# Fitting a minibinder to a polyketide cyclase/dehydrase

The surface this binder covers is mostly greasy. On the target, a polyketide cyclase/dehydrase from Bacteroidota, a strand and loop rich in leucine lie beside a helical stretch bearing aromatic side chains.

The target sequence is: MKQYHTSVTINGTLNEVWRELTNFKSYPAWNPIVGKLEGELKEGKKISTYIVPLNNTFYPVLLRYHENRELLWQGVLGAKFLLAAKHYYRLKAVTATQTELEHGEYFTGVIAYFLPKGFVKKMELAFEQHNILLKSNIENSR

The 65-residue minibinder starts as: GKFKLTPDQMLEVLKAVKIMAGYTATEFLEAANEAAAKGDPEIFSLYENILEVRDSNPAKFKELN

The two are predicted to dock like this:
Amino acid sequence: MKQYHTSVTINGTLNEVWRELTNFKSYPAWNPIVGKLEGELKEGKKISTYIVPLNNTFYPVLLRYHENRELLWQGVLGAKFLLAAKHYYRLKAVTATQTELEHGEYFTGVIAYFLPKGFVKKMELAFEQHNILLKSNIENSR
Amino acid sequence: GKFKLTPDQMLEVLKAVKIMAGYTATEFLEAANEAAAKGDPEIFSLYENILEVRDSNPAKFKELN
């Protein structure tokens, strides 16, 4: 199983971080990794997400929505047994005004065995940059 | 377990693997063959599905090299 996990501490409340994280319309203006993000934040619904480093649009299903706490999406290539990618965001209050974001992805299915370390590392670095810019947006708005 | 995709379904998988992981279709077939030697039936099934595309539509397989 291939995976990556990133984290960042943001000087903002759970609600401030959640609001910016879920403000999909703003993504093209600040996010060089997720260039466009559209759709409903409702479990069982697909969103449309343009991933700039892969130059491709994906349509994952929202598996878990817990306001101010967690988003979990799943993208599938063909079928889950072939390749599934679960992409998660988890928020935890460190203090009343500081939030830790945990942000990662894991791949399952027979094709996941063949994903090279370079691909996984490329995605990790991209989403570390995403986290830094999200943090900057929130903190500069205070 | 064992699975079978249509050749068109497998071609879309090969295209996505090339985009995401950088494998040519031939490289992926070879990697699947090597990995299948370890006895995982799903990996062997994947190898068989790739091989079927190469045999049934060699022109489209070659386009992904």

Every structure and outcome here reflects a computed prediction, not a lab measurement. Each round changes the best design so far, called the reference, and is judged against it.

## The binder's loops and second helix

Is Y23I good or bad for binding? Very bad, by prediction. In the reference, binder loop residue Y23 rests on target F114 and hydrogen-bonds to its backbone. Isoleucine has neither ring nor hydroxyl, which may be why the variant has no reliable placement on the target. Y23 stays.

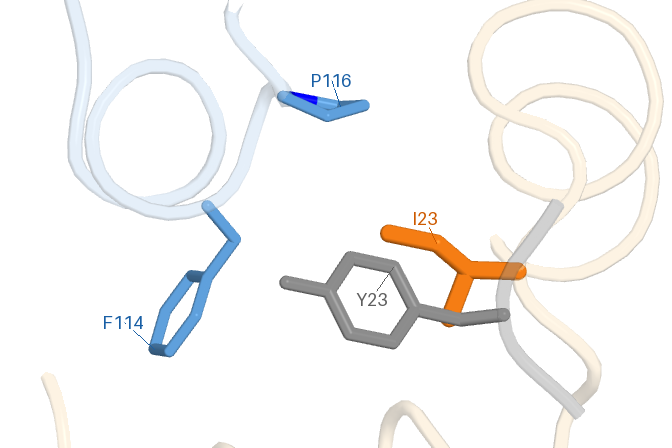
Y23I beside target F114 and P116, with the old side chain gray, the new one orange and target residues blue. Here and below, any dashes link polar atoms that lie close in one sampled model; some don't hold up in repeat predictions, and the text doesn't count them.

What does F3Y+Y23Q do to affinity? It sharply lowers the predicted affinity, and the pair is dropped. Binder F3 normally lies against target F81 and L82, but this variant yields no trustworthy complex. Losing Y23 again is a plausible cause, though the added hydroxyl at position 3 could contribute.

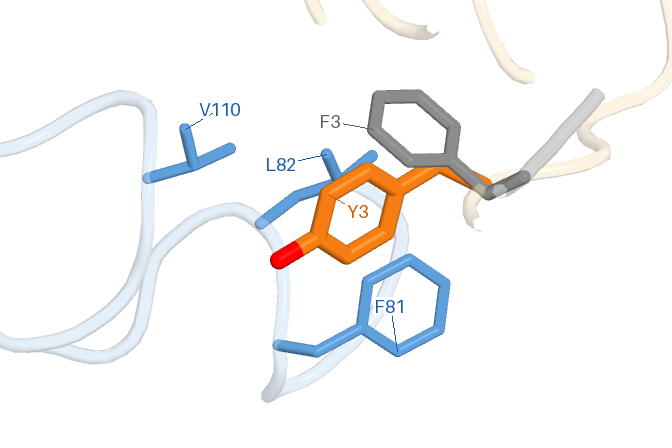
F3Y near target F81, L82 and V110.

Would A31Q+N33K make a stronger or weaker binder? Stronger, the prediction says, and this becomes the reference. In helix 2, Q31 touches target F114 as alanine did, while position 33 has no lasting target contact before or after. Binder V13 gains target I111, and Y23 stops leaning on F114. These contacts don't clearly explain the gain or single out either change.

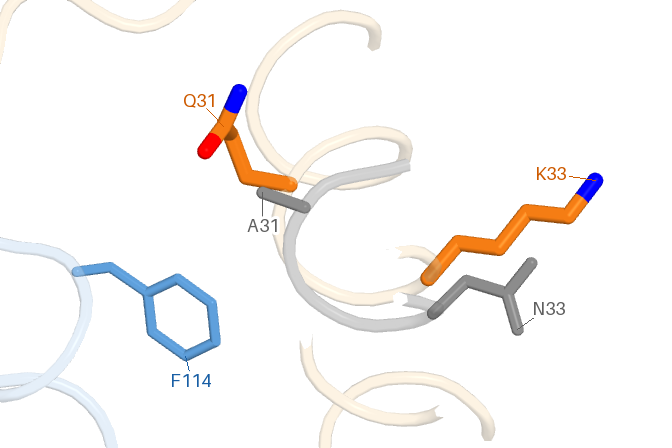
A31Q+N33K with target F114.

Does the L5F variant bind better or worse than the reference? Much worse, as modelled, so leucine stays. In the opening loop, binder L5 touches target L82, whereas phenylalanine reaches both F81 and L82. Nearby, binder V13 trades target I111 for L82. Despite its extra contact, the larger ring may disturb how helix 1 settles.

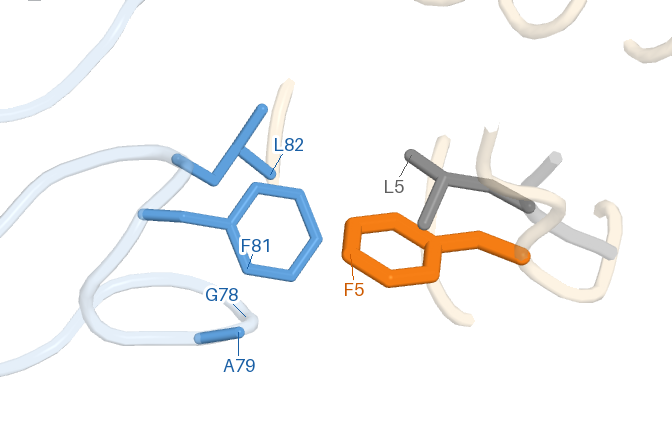
L5F by target G78, A79, F81 and L82.

## The first and third helices

Is it true that M20E would impair recognition? Yes, severely in the prediction, and it is discarded. From helix 1, binder M20 nestles among target L83, F107, L115 and F119. With glutamate, no convincing bound arrangement emerges, probably because burying a charge among these oily side chains is costly.

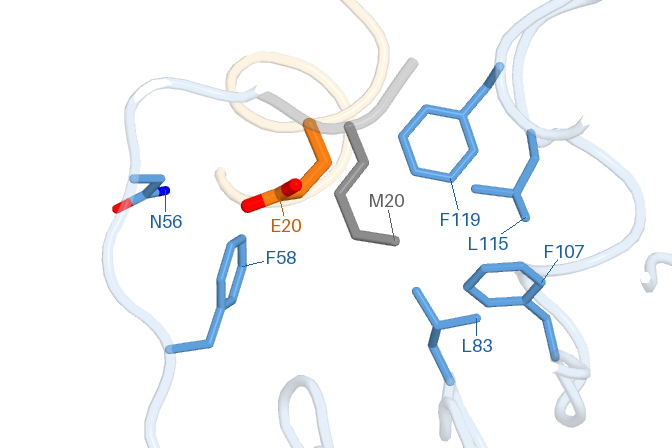
M20E among target L83, F107, L115 and F119.

How does binding shift, if at all, with A21L? Predicted binding shifts upward, and L21 joins the reference. Alanine, near the end of helix 1, touches only target P116, while leucine also reaches L115. Binder V17 gains target I111 and Y23 hydrogen-bonds to the F114 backbone, although some other helix 1 contacts lapse. Wider hydrophobic coverage may help in this setting.

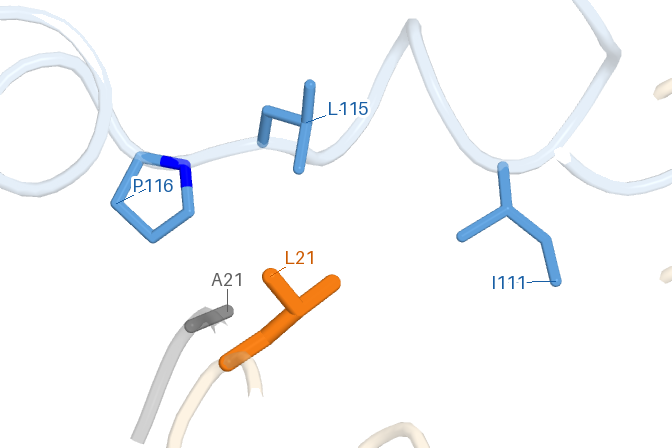
A21L beside target I111, L115 and P116.

Is V13L+I43W good or bad for binding? Decidedly bad in the model, so neither is kept. Position 13 in helix 1 moves from target L77 to L82 and I111, and position 43 in helix 3 moves from target Y113 to F114. The whole binder shifts, with its F3 leaving target F81 and L82 for Y113 and F114. Added bulk at either site could be responsible.

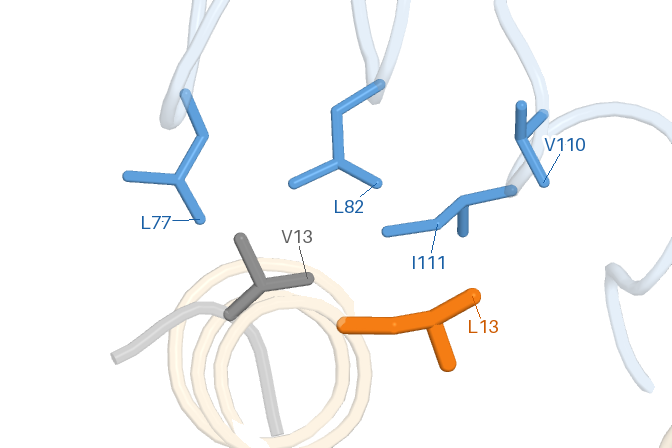
V13L among target L77, L82, V110 and I111.

What does E42D do to affinity? Nothing meaningful: computed affinity holds steady, and the reference keeps E42. Either acid at this helix 3 position touches target V110, suggesting that the shorter side chain reaches far enough.

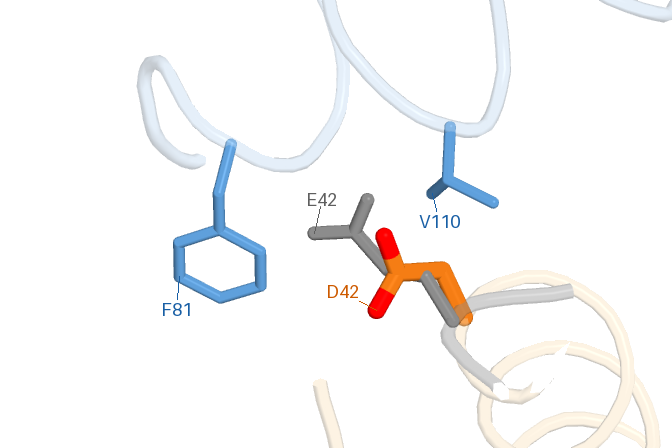
E42D near target F81 and V110.

## Along the target's loops

Would L21H give a stronger or weaker binder? A far weaker one is predicted, so L21 remains. Histidine keeps leucine's contacts with target L115 and P116 and adds F119, but binder V17 loses target I111. A rigid, polar ring may be a poor match for this nonpolar patch.

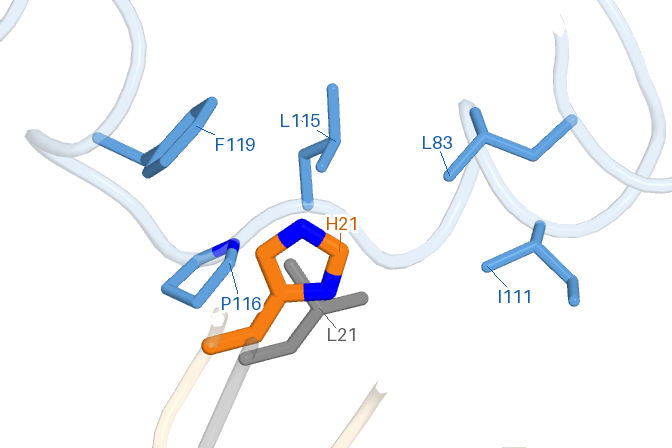
L21H with target I111, L115, P116 and F119.

Before ordering L5A, should we expect better or worse binding? Better, by prediction, and it becomes the reference. Binder position 5 switches from target L82 to F81, while binder Q9 gains target G78 and A79, and binder M10 takes up L82. A smaller residue may let helix 1 approach this loop. The gain comes despite losses elsewhere, including the hydrogen bond from binder Y23.

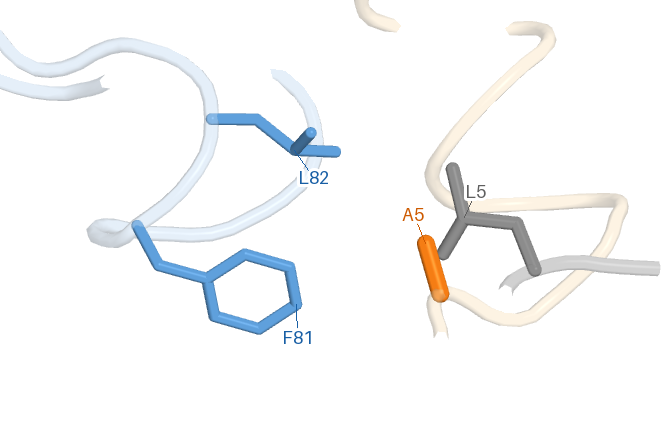
L5A next to target F81 and L82.

Is it fair to say L21M+F28N would impair recognition? Yes, modelled recognition suffers badly, and the reference stands. Methionine touches target L115, P116 and F119, just as leucine now does. In helix 2, however, F28 lies against target I111 and F114, and asparagine keeps no steady hold. The lost ring is the likelier culprit, though it isn't tested alone.

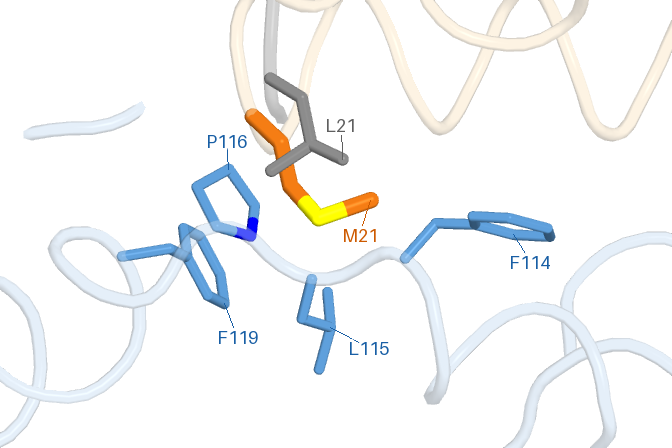
L21M beside target F114, L115, P116 and F119.

Which way, if any, does binding move with V13K+M20V? Steeply downward in the prediction, so both are set aside. Binder V13 sits among target L77, L82, L83 and I111, and M20 reaches target F119. The variant cannot be placed with confidence. Lysine brings charge to a greasy site and valine shortens the reach of position 20; either could hurt.

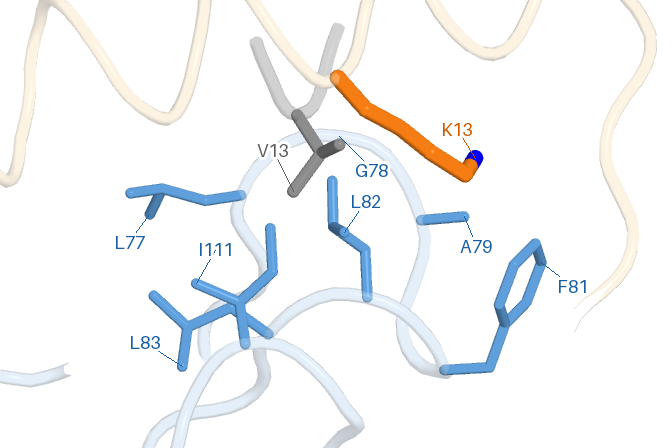
V13K among target L77, L82, L83 and I111.

Is L21A good or bad for binding? Good, the model says, and alanine returns to the reference. Position 21 gives up target L115 and F119 but keeps P116, while binder M20 gains target F107 and L115. Alanine may leave its neighbor more room. Leucine was favored before L5A, so the preference seems to depend on the rest of the binder.

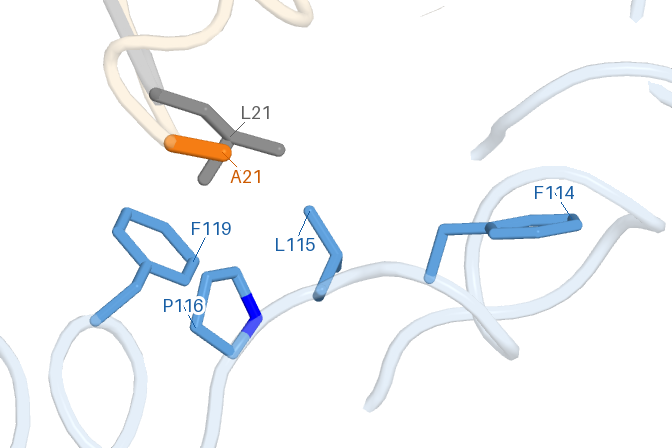
L21A near target F114, L115, P116 and F119.

## Around target L77 and F114

What does A16L+A21L do to affinity? Expected affinity falls a long way, and both alanines stay. In helix 1, position 16 still touches target L77, and position 21 extends from target P116 to L115 and F119. But binder E12 and V13 lose L77, and E12 loses its hydrogen bond to the target G78 backbone. The larger side chains may prop the helix away.

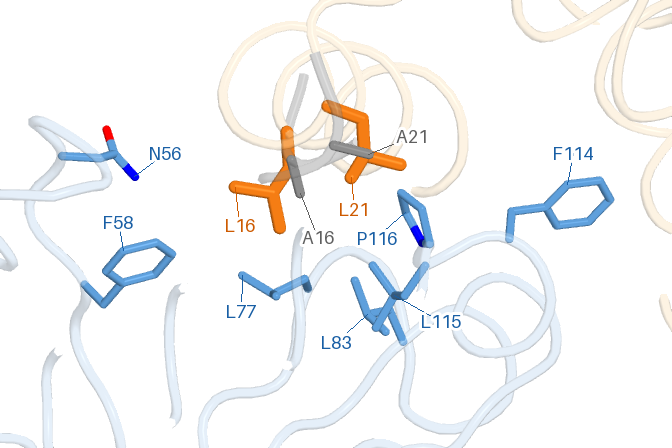
A16L+A21L with target L77, L83, L115 and P116.

Would F28N+L46M leave the binder stronger or weaker? Far weaker, as computed, and the pair goes no further. Binder F28 and helix 3's L46 both press on target I111 and F114, with L46 also meeting V110. No dependable complex emerges after the changes. F28N again falls under suspicion, but L46M may share the blame.

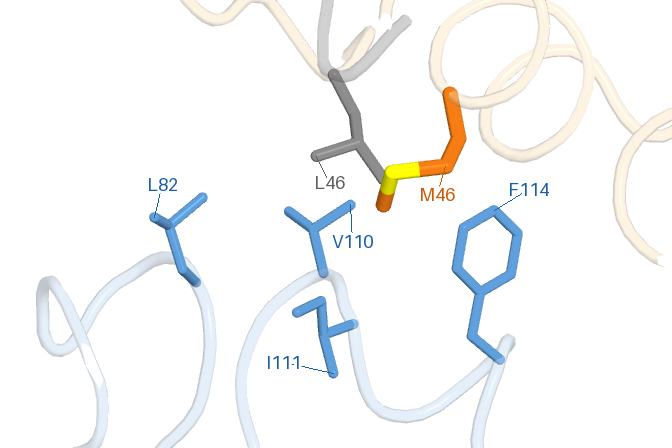
L46M by target L82, V110, I111 and F114.

Does V13A+Q31K bind better or worse than the reference? Predicted binding improves, and both changes are kept. Where valine touched target L77, L82, L83 and I111, alanine retains only L82. Lysine meets target F114 as glutamine did, perhaps through its hydrocarbon stem. Binder M20 gains target L77, while E12 loses its hydrogen bond to G78. The contacts leave open which change helps, and why.

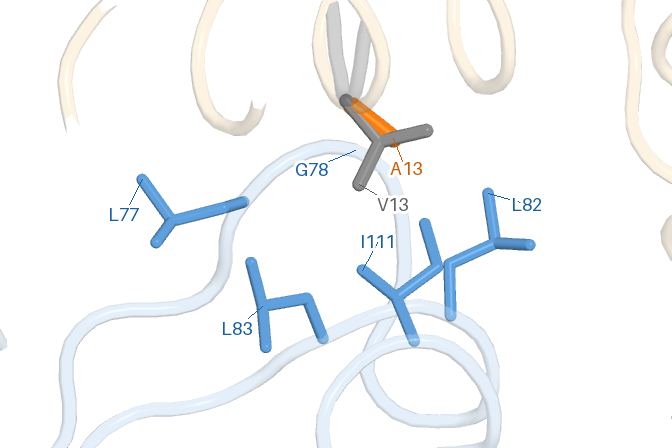
V13A among target L77, L82, L83 and I111.

## The whole interface

The best design overall carries L5A+V13A+A31K+N33K relative to the start. It is predicted to bind far better, with a confidently modelled interface.

Its sequence is: GKFKATPDQMLEALKAVKIMAGYTATEFLEKAKEAAAKGDPEIFSLYENILEVRDSNPAKFKELN

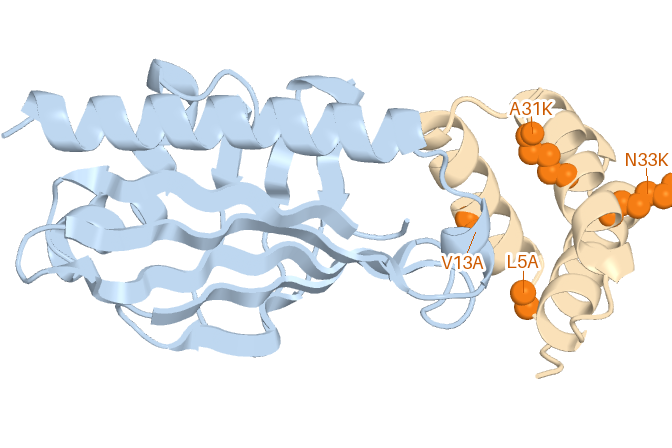
The final complex, with the target pale blue, the binder pale orange and side chains that differ from the start as orange spheres.

The predictions favor nonpolar coverage across this site. Binder F3 covers target F81 and L82, while F28 and L46 cover target I111 and F114, though none of these is changed alone. Single changes give firmer support to a long, uncharged M20 among target L83, F107, L115 and F119, and to tyrosine at binder position 23, even though its hydrogen bond comes and goes.

Around these anchors, the predictions lean toward small residues: alanine at binder position 5 and, with that in place, at 21. Alanine at 13 and 16 and lysine at 31 and 33 have support only from paired changes, and position 42 accepts either acid. They argue against phenylalanine at 5, an acid at 20, histidine at 21 and removing the ring at 23, and more tentatively against asparagine at 28, charge at 13, or extra bulk at 13, 16 and 43.